The target is a putative endonuclease from Pseudomonadota: MLGGWVYIMTNRPDGTLYIGVTSDLPRRIWEHREGVIDGFTKRYGLKRLVYVERYDDIATALQREKNLKHWSRAWKVALILKANPHWNDLYEQLM

The starting antibody Fv, numbered sequentially along each chain, is: VH: EVQLVQSGAEVKKPGASVKVSCKASGYTFTDYSMHWVRQAPGQGLEWIGYIYPEDGVTTYRRKFQGRVTMTADTSTSTVYMELSSLRSEDTAVYYCARLVNEDEGDYFDYWGQGTLVTVSS VL: DVQVTQSPSSLSASVGDRVTITCRSSQSLSTELLKKLLSWYLHKPGKAPQLLIYEASKRASGVPDRFSGSGSGTDFTLTISSLQPEDFATYYCQQTLEGLLTFGQGTKVEIK

The two are predicted to dock like this:
Amino acid sequence: MLGGWVYIMTNRPDGTLYIGVTSDLPRRIWEHREGVIDGFTKRYGLKRLVYVERYDDIATALQREKNLKHWSRAWKVALILKANPHWNDLYEQLM
Amino acid sequence: EVQLVQSGAEVKKPGASVKVSCKASGYTFTDYSMHWVRQAPGQGLEWIGYIYPEDGVTTYRRKFQGRVTMTADTSTSTVYMELSSLRSEDTAVYYCARLVNEDEGDYFDYWGQGTLVTVSS
Amino acid sequence: DVQVTQSPSSLSASVGDRVTITCRSSQSLSTELLKKLLSWYLHKPGKAPQLLIYEASKRASGVPDRFSGSGSGTDFTLTISSLQPEDFATYYCQQTLEGLLTFGQGTKVEIK
């Protein structure tokens, strides 16, 4: 079945965080970076992809995204630092 | 004043199910997650999982996945935890607890009085 | 899985004693971030647990000054500067990380 990605965008290391879910990660991140989606990431300039998780099933990804949105900032930062301690922009790795 | 009031003690046989309730008052029920924690005789506190009443989102500790179901009724401000396929080691006092989720960190500020669940043949 | 390891598992003390309980996090994170994720609770038989310390060092409302919390590296400490009769209880640290909450195994404080 169709898979999915949960991702976190930011503007800078330890910056403002946005959590999203998509079935097409390269396309969705490109859209955020280009500012073609009205909303939070465009409003606050969140163009750096700092965290990704892939799931084989989109329903699982949707549930994970909902759970992450309920996390405190400290929990989200800890998740990012465990996988990406230097807050590298992961977008180039999608290409 | 925030209060969490739980249902009364239960005695069950192995293989049965139990459903414990936790009625909240004194705050906006849908703004906080509700967690369940248990303590078996001679054991420490063990986190089971939580529910967010606003949207029904749950997270369960892996040990309980498949046996626990948490639900919320926003019309009565009540959370339920159902544990199925009971075993003698599920004998414990079960607590509900409200998590305060601030910008930096989390903690349990209010706890229910506890519900003793006894599983015996 | 995140683990927090408490020591000692039990201790005996007299009223007026200074009591120190430690909790070690298994997470490889900065002390500053670990502090935000750590809290301490008191639990007496027949009663609900009670919050003592949150964010490693902040006292909850109504908690006496004799309770204090601190941390260094991955080690965190709860100190009772002068033990009182009402302080006989089991104490738990708790750490939250990645949507999981983990309690230490507990430290039972008994009167000598």

All structures and binding effects described here are computed predictions, not measurements.

The first design, light Gly99Tyr, is predicted to bind much like the starting antibody. Glycine in CDR-L3 only grazes target Trp71 and Trp75, whereas tyrosine lies against both. Other contacts shift: heavy Tyr50 gains a hydrogen bond to target Trp71, while light Thr96 loses its bond to target Trp75. Gains and losses may cancel, and the starting antibody remains the current lead.

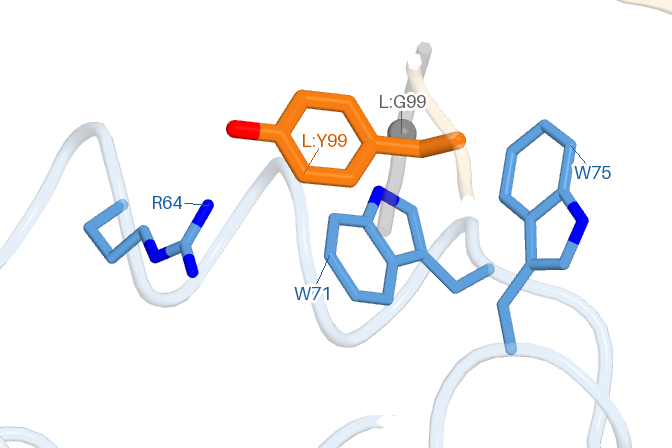
Light Gly99Tyr, with the old side chain gray, the new one orange, and target Arg64, Trp71 and Trp75 blue. The close-ups each come from a single predicted structure, whose polar contacts are dashed; some don't hold up in repeat predictions, and the text doesn't count them.

The heavy Val57Ile variant shows no predicted gain or loss and is set aside. The longer CDR-H2 side chain still rests on target Lys66 and Asn67 but exchanges His70 for Gln63, apparently an even trade along the helix.

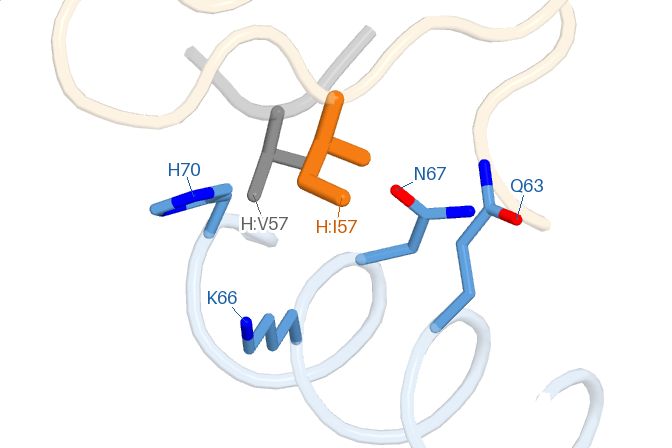
Heavy Val57Ile beside target Gln63, Lys66, Asn67 and His70.

With heavy Asp55Gln/Leu99Pro, predicted binding falls below that of the current lead. The aspartate hydrogen-bonds to target His70 and the leucine lies against target Trp75, but the variant cannot be placed reliably. Proline may distort the base of CDR-H3, though either substitution could be responsible.

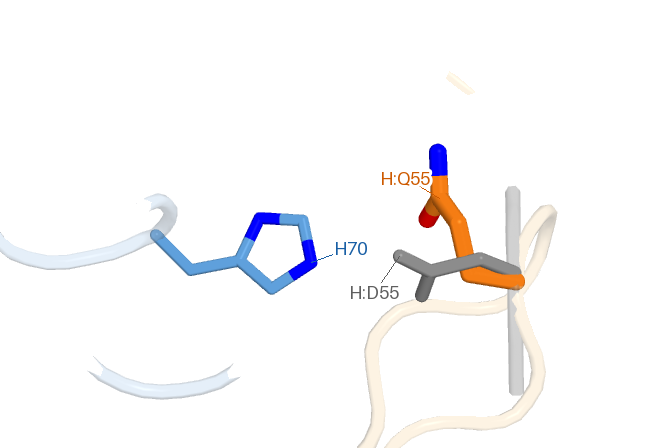
Heavy Asp55Gln near target His70, superimposed on the earlier design's pose.

Heavy Val57Ile/Asn101Asp/Glu104Asp is computed to be about level with the current lead, which stands. Heavy Ile57 keeps the valine's contacts, and heavy position 104 still only brushes target Ala74. Heavy Asp101 stays against target Ser72 but loses the hydrogen bond to the target His70 backbone, at no evident net cost in this combination.

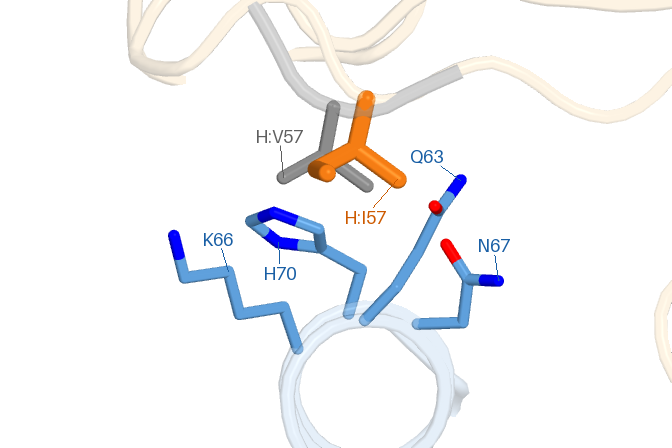
Heavy Val57Ile with target Gln63, Lys66, Asn67 and His70.

The light Leu29Tyr variant leaves predicted binding about the same and is not kept. Leucine in CDR-L1 touches target Leu81; tyrosine also reaches target Ala78 and Lys82 and hydrogen-bonds to the Ala78 backbone. The contacts do not explain why this brings no benefit.

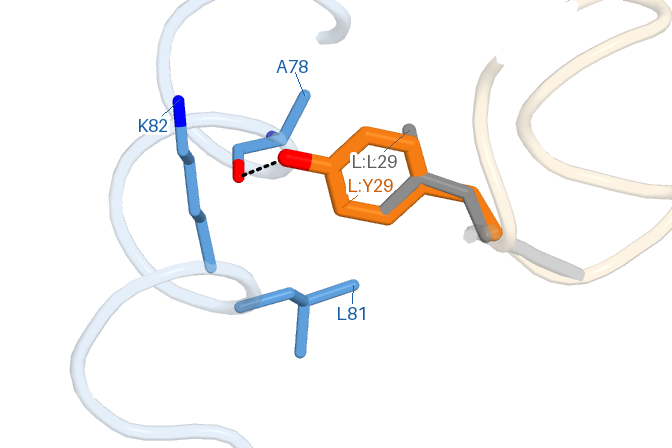
Light Leu29Tyr beside target Ala78, Leu81 and Lys82.

With heavy Asp106Asn, predicted binding rises, and this design becomes the current lead. The CDR-H3 aspartate hydrogen-bonds to target Ser72 and Trp75. Asparagine gives up the bond to Trp75 but still rests against it and keeps the bond to Ser72. Since the side chains are nearly the same size, the gain plausibly reflects charge: a neutral amide costs less to withdraw from water than a carboxylate.

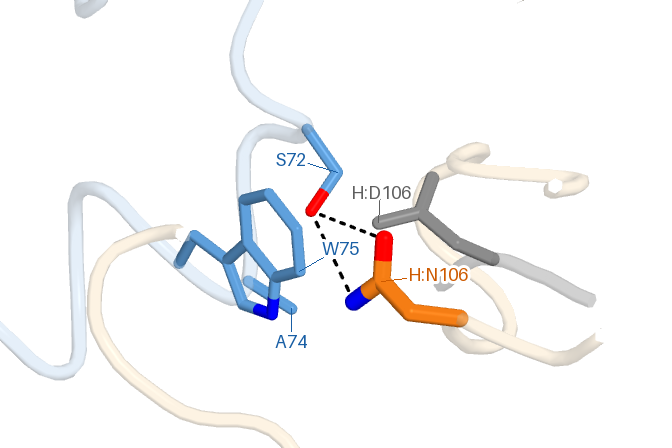
Heavy Asp106Asn with target Ser72, Ala74 and Trp75.

Heavy Glu102Asn/Asn106Gln with light Gly99Trp is expected to bind far more loosely than the current lead. No dependable complex emerges. Glutamine may be too long to preserve the asparagine's hydrogen bond to target Ser72, or the new indole may crowd target Trp71 and Trp75, but the effects cannot be separated.

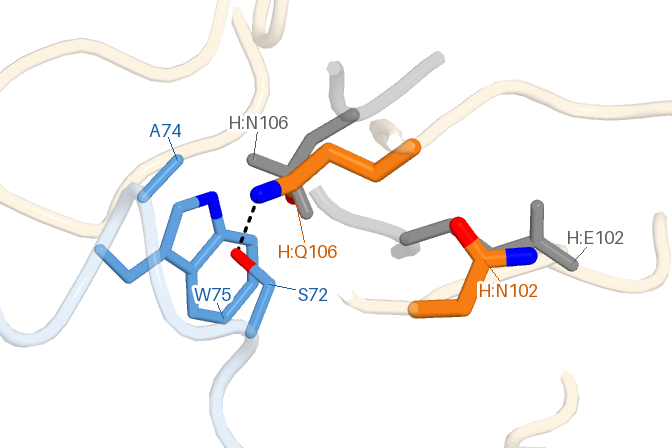
Heavy Glu102Asn/Asn106Gln near target Ser72, Ala74 and Trp75.

The light Gly99Phe variant is predicted to bind worse and is dropped. Phenylalanine meets target Trp71 and Trp75, which glycine scarcely reaches, so lost contact is not the explanation. As tyrosine also brings no gain, the loop may benefit from glycine's backbone freedom enough to offset aromatic packing.

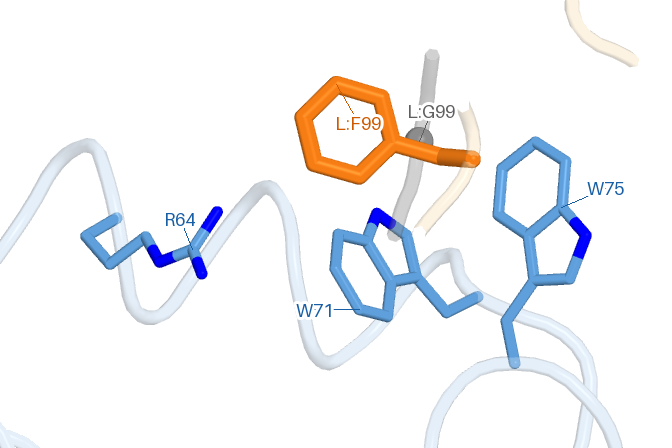
Light Gly99Phe beside target Arg64, Trp71 and Trp75.

With heavy Val57Thr/Asn101Asp and light Leu37Ile, predicted binding drops steeply. In the current lead, the valine covers target Lys66, Asn67 and His70, the asparagine bonds to the His70 backbone, and the leucine touches target Ala74. The variant has no trustworthy bound arrangement, perhaps because several supports change together.

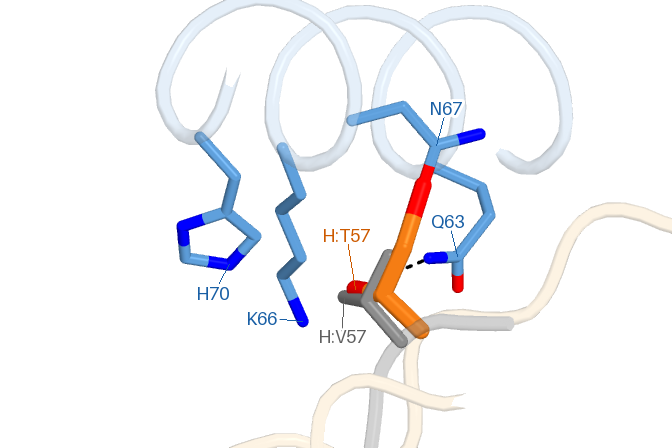
Heavy Val57Thr near target Gln63, Lys66, Asn67 and His70.

Heavy Tyr52Arg/Glu102Leu with light Leu101Tyr is modelled as far weaker than the current lead. It replaces a ring lying on target His70 with a flexible cation and enlarges a side chain adjoining target Trp75. Either could spoil the fit, but the variant's placement is too uncertain to tell.

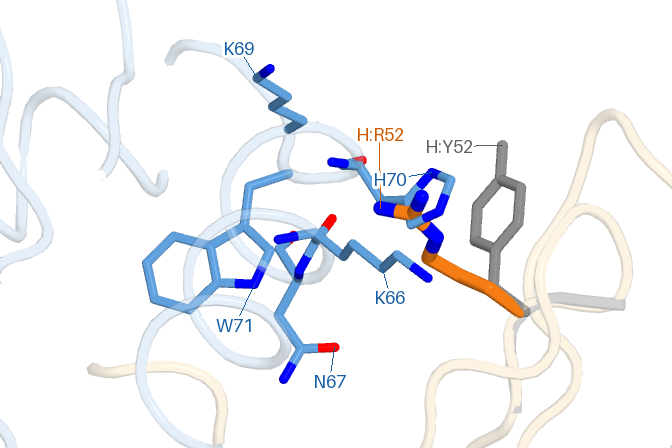
Heavy Tyr52Arg on the earlier design's pose, with target Lys66, Asn67, Lys69, His70 and Trp71.

The light Leu37Ile variant loses predicted affinity and is discarded. Leucine sits against target Ala74, whereas isoleucine only skims Ala74 and Trp75. Moving the branch toward the backbone seems to leave the side chain short of the small alanine, although its hydrophobicity hardly changes.

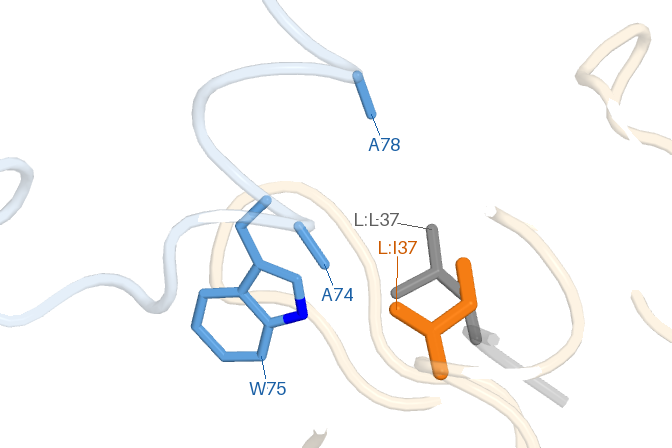
Light Leu37Ile beside target Ala74, Trp75 and Ala78.

With heavy Glu102Asp and light Glu98Met, computed binding improves, and both pass into the current lead. Light Glu98 touches target Leu79 and forms a salt bridge with Lys82. Methionine surrenders the bridge but spreads across target Trp71, Ala78, Leu79 and Lys82, while heavy position 102 stays at the fringe of target Ser72. Covering this largely nonpolar patch may be worth more than the ion pair, though neither substitution is tested alone.

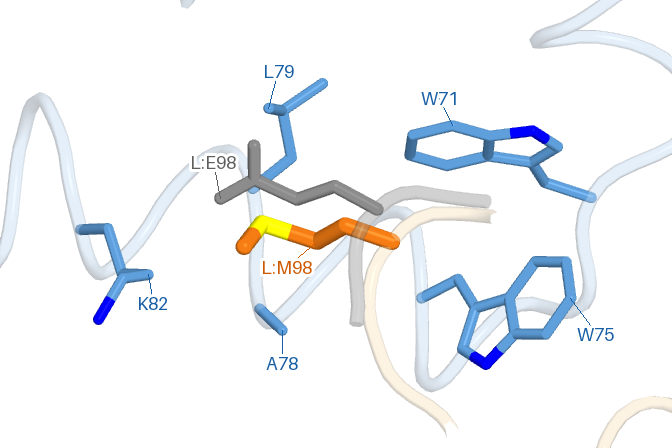
Light Glu98Met among target Trp71, Trp75, Ala78, Leu79 and Lys82.

Heavy Leu99Tyr with light Thr96Ser/Leu97Ile is predicted to bind more tightly and becomes the current lead. Each position keeps its partner: heavy Tyr99 lies on target Trp75, light Ser96 hydrogen-bonds to it, and light Ile97 covers target Ala78. Heavy Asn101 also replaces heavy Asn106 against that tryptophan. A closer fit around the indole is plausible, but the credit belongs to the set.

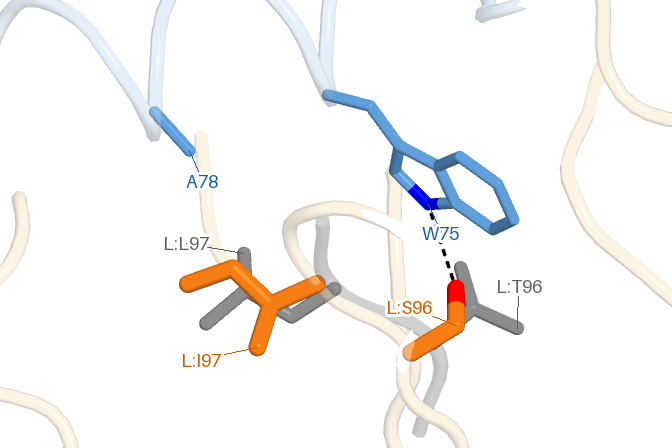
Light Thr96Ser/Leu97Ile with target Trp75 and Ala78.

The heavy Asn101Asp variant is modelled to bind worse and is dropped. In the current lead, this asparagine nestles against target Trp71, Ser72 and Trp75 and hydrogen-bonds to the serine's backbone and side chain. Aspartate makes only glancing contact, probably because it is charged and cannot donate hydrogen bonds. The earlier combination that tolerates it starts from a less engaged asparagine, which may explain the difference.

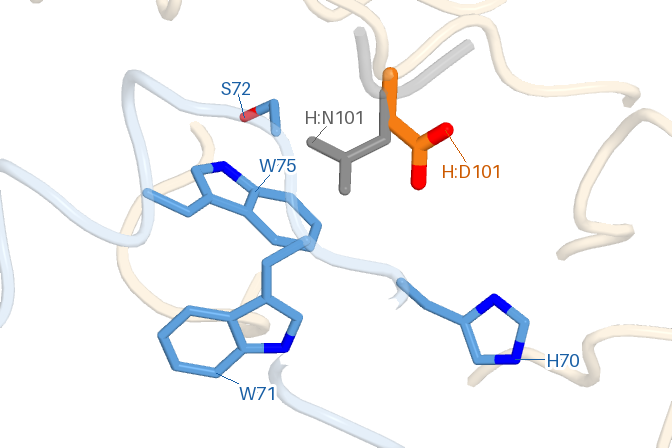
Heavy Asn101Asp beside target His70, Trp71, Ser72 and Trp75.

With heavy Thr59Glu, predicted binding declines. Threonine and glutamate both hydrogen-bond to target Asn67, so the contacts leave the loss unexplained. The added charge or flexibility may carry a cost.

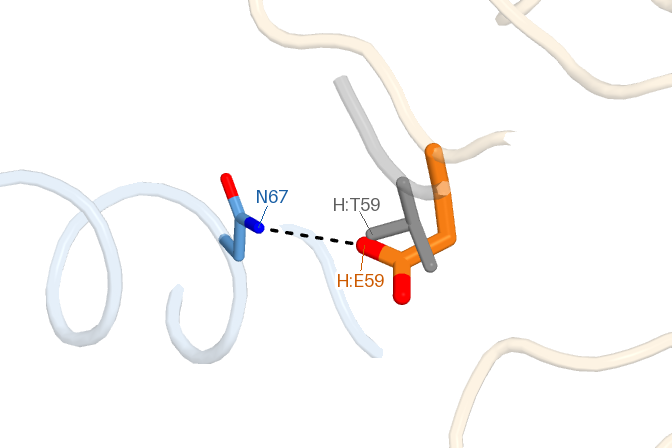
Heavy Thr59Glu with target Asn67.

Heavy Asp102Phe with light Lys36Asn/Leu101Ile is expected to be far weaker than the current lead. The aspartate hardly reaches target Ser72, while the lysine and leucine rest on target Ala74 and Trp75, respectively. That packing may be disturbed, but without a credible model of the complex the cause stays open.

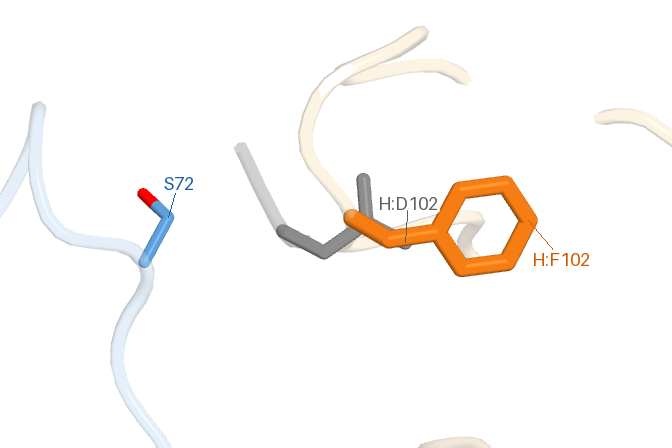
Heavy Asp102Phe near target Ser72, overlaid on the earlier design's pose.

The heavy Tyr52Phe/Asn106Pro variant is predicted to bind worse and is not kept. Phenylalanine preserves the ring contact with target His70, but proline loses the hydrogen bond to target Ser72 and only grazes Trp75. Proline is thus the likelier cause, although it is not tested alone.

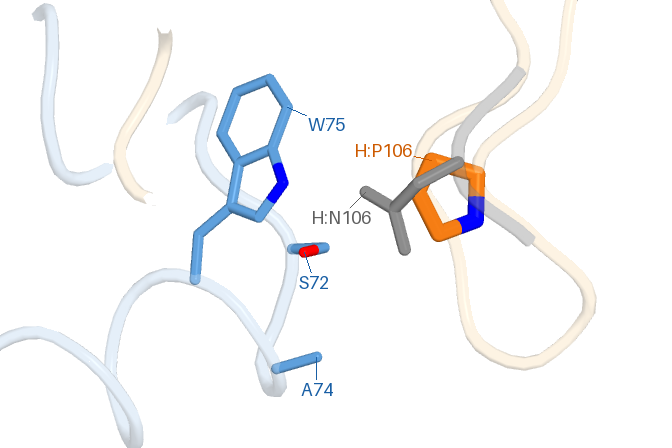
Heavy Asn106Pro beside target Ser72, Ala74 and Trp75.

The best design overall carries heavy Leu99Tyr/Glu102Asp/Asp106Asn and light Thr96Ser/Leu97Ile/Glu98Met. It is predicted to bind far better than the starting antibody, with moderate confidence in the modelled interface.

Its sequence is: VH: EVQLVQSGAEVKKPGASVKVSCKASGYTFTDYSMHWVRQAPGQGLEWIGYIYPEDGVTTYRRKFQGRVTMTADTSTSTVYMELSSLRSEDTAVYYCARYVNDDEGNYFDYWGQGTLVTVSS VL: DVQVTQSPSSLSASVGDRVTITCRSSQSLSTELLKKLLSWYLHKPGKAPQLLIYEASKRASGVPDRFSGSGSGTDFTLTISSLQPEDFATYYCQQSIMGLLTFGQGTKVEIK

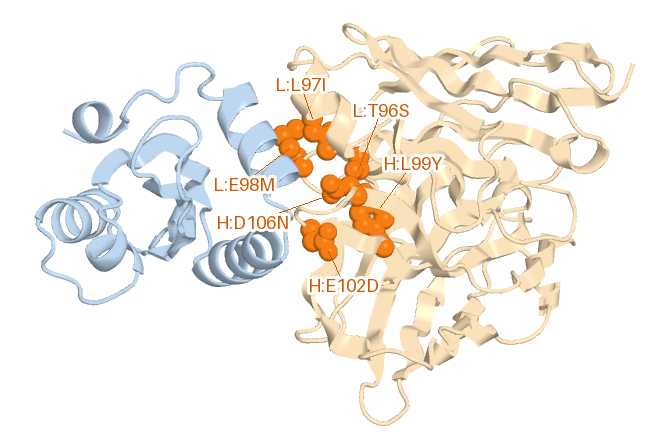
The final complex, with the target pale blue, the binder pale orange, and side chains that differ from the start as orange spheres.

The predictions favor a binder that surrounds target Trp75 and offers neutral hydrogen-bonding groups to target Ser72. Asparagine is preferred to aspartate at heavy 101 and 106, each preference supported by a single substitution. Around the indole, the favored set is tyrosine at heavy 99, a small hydroxyl side chain at light 96 and leucine at light 101. The adjoining nonpolar face appears to suit hydrophobic side chains with enough reach: light Leu37 on target Ala74, light Ile97 on target Ala78, and light Met98 extending to target Leu79 and Lys82. In CDR-H2, heavy Tyr50, Asp55 and Thr59 supply hydrogen bonds across target Asn67, His70 and Trp71, beside a ring at heavy 52 and an aliphatic side chain at heavy 57.

The predictions disfavor glutamate at heavy 59, isoleucine at light 37 and phenylalanine at light 99, and, less certainly, proline at heavy 99 or 106. Tyrosine at light 29 or 99 adds contact without predicted benefit, which suggests that matching shape and polarity matters more here than enlarging the interface.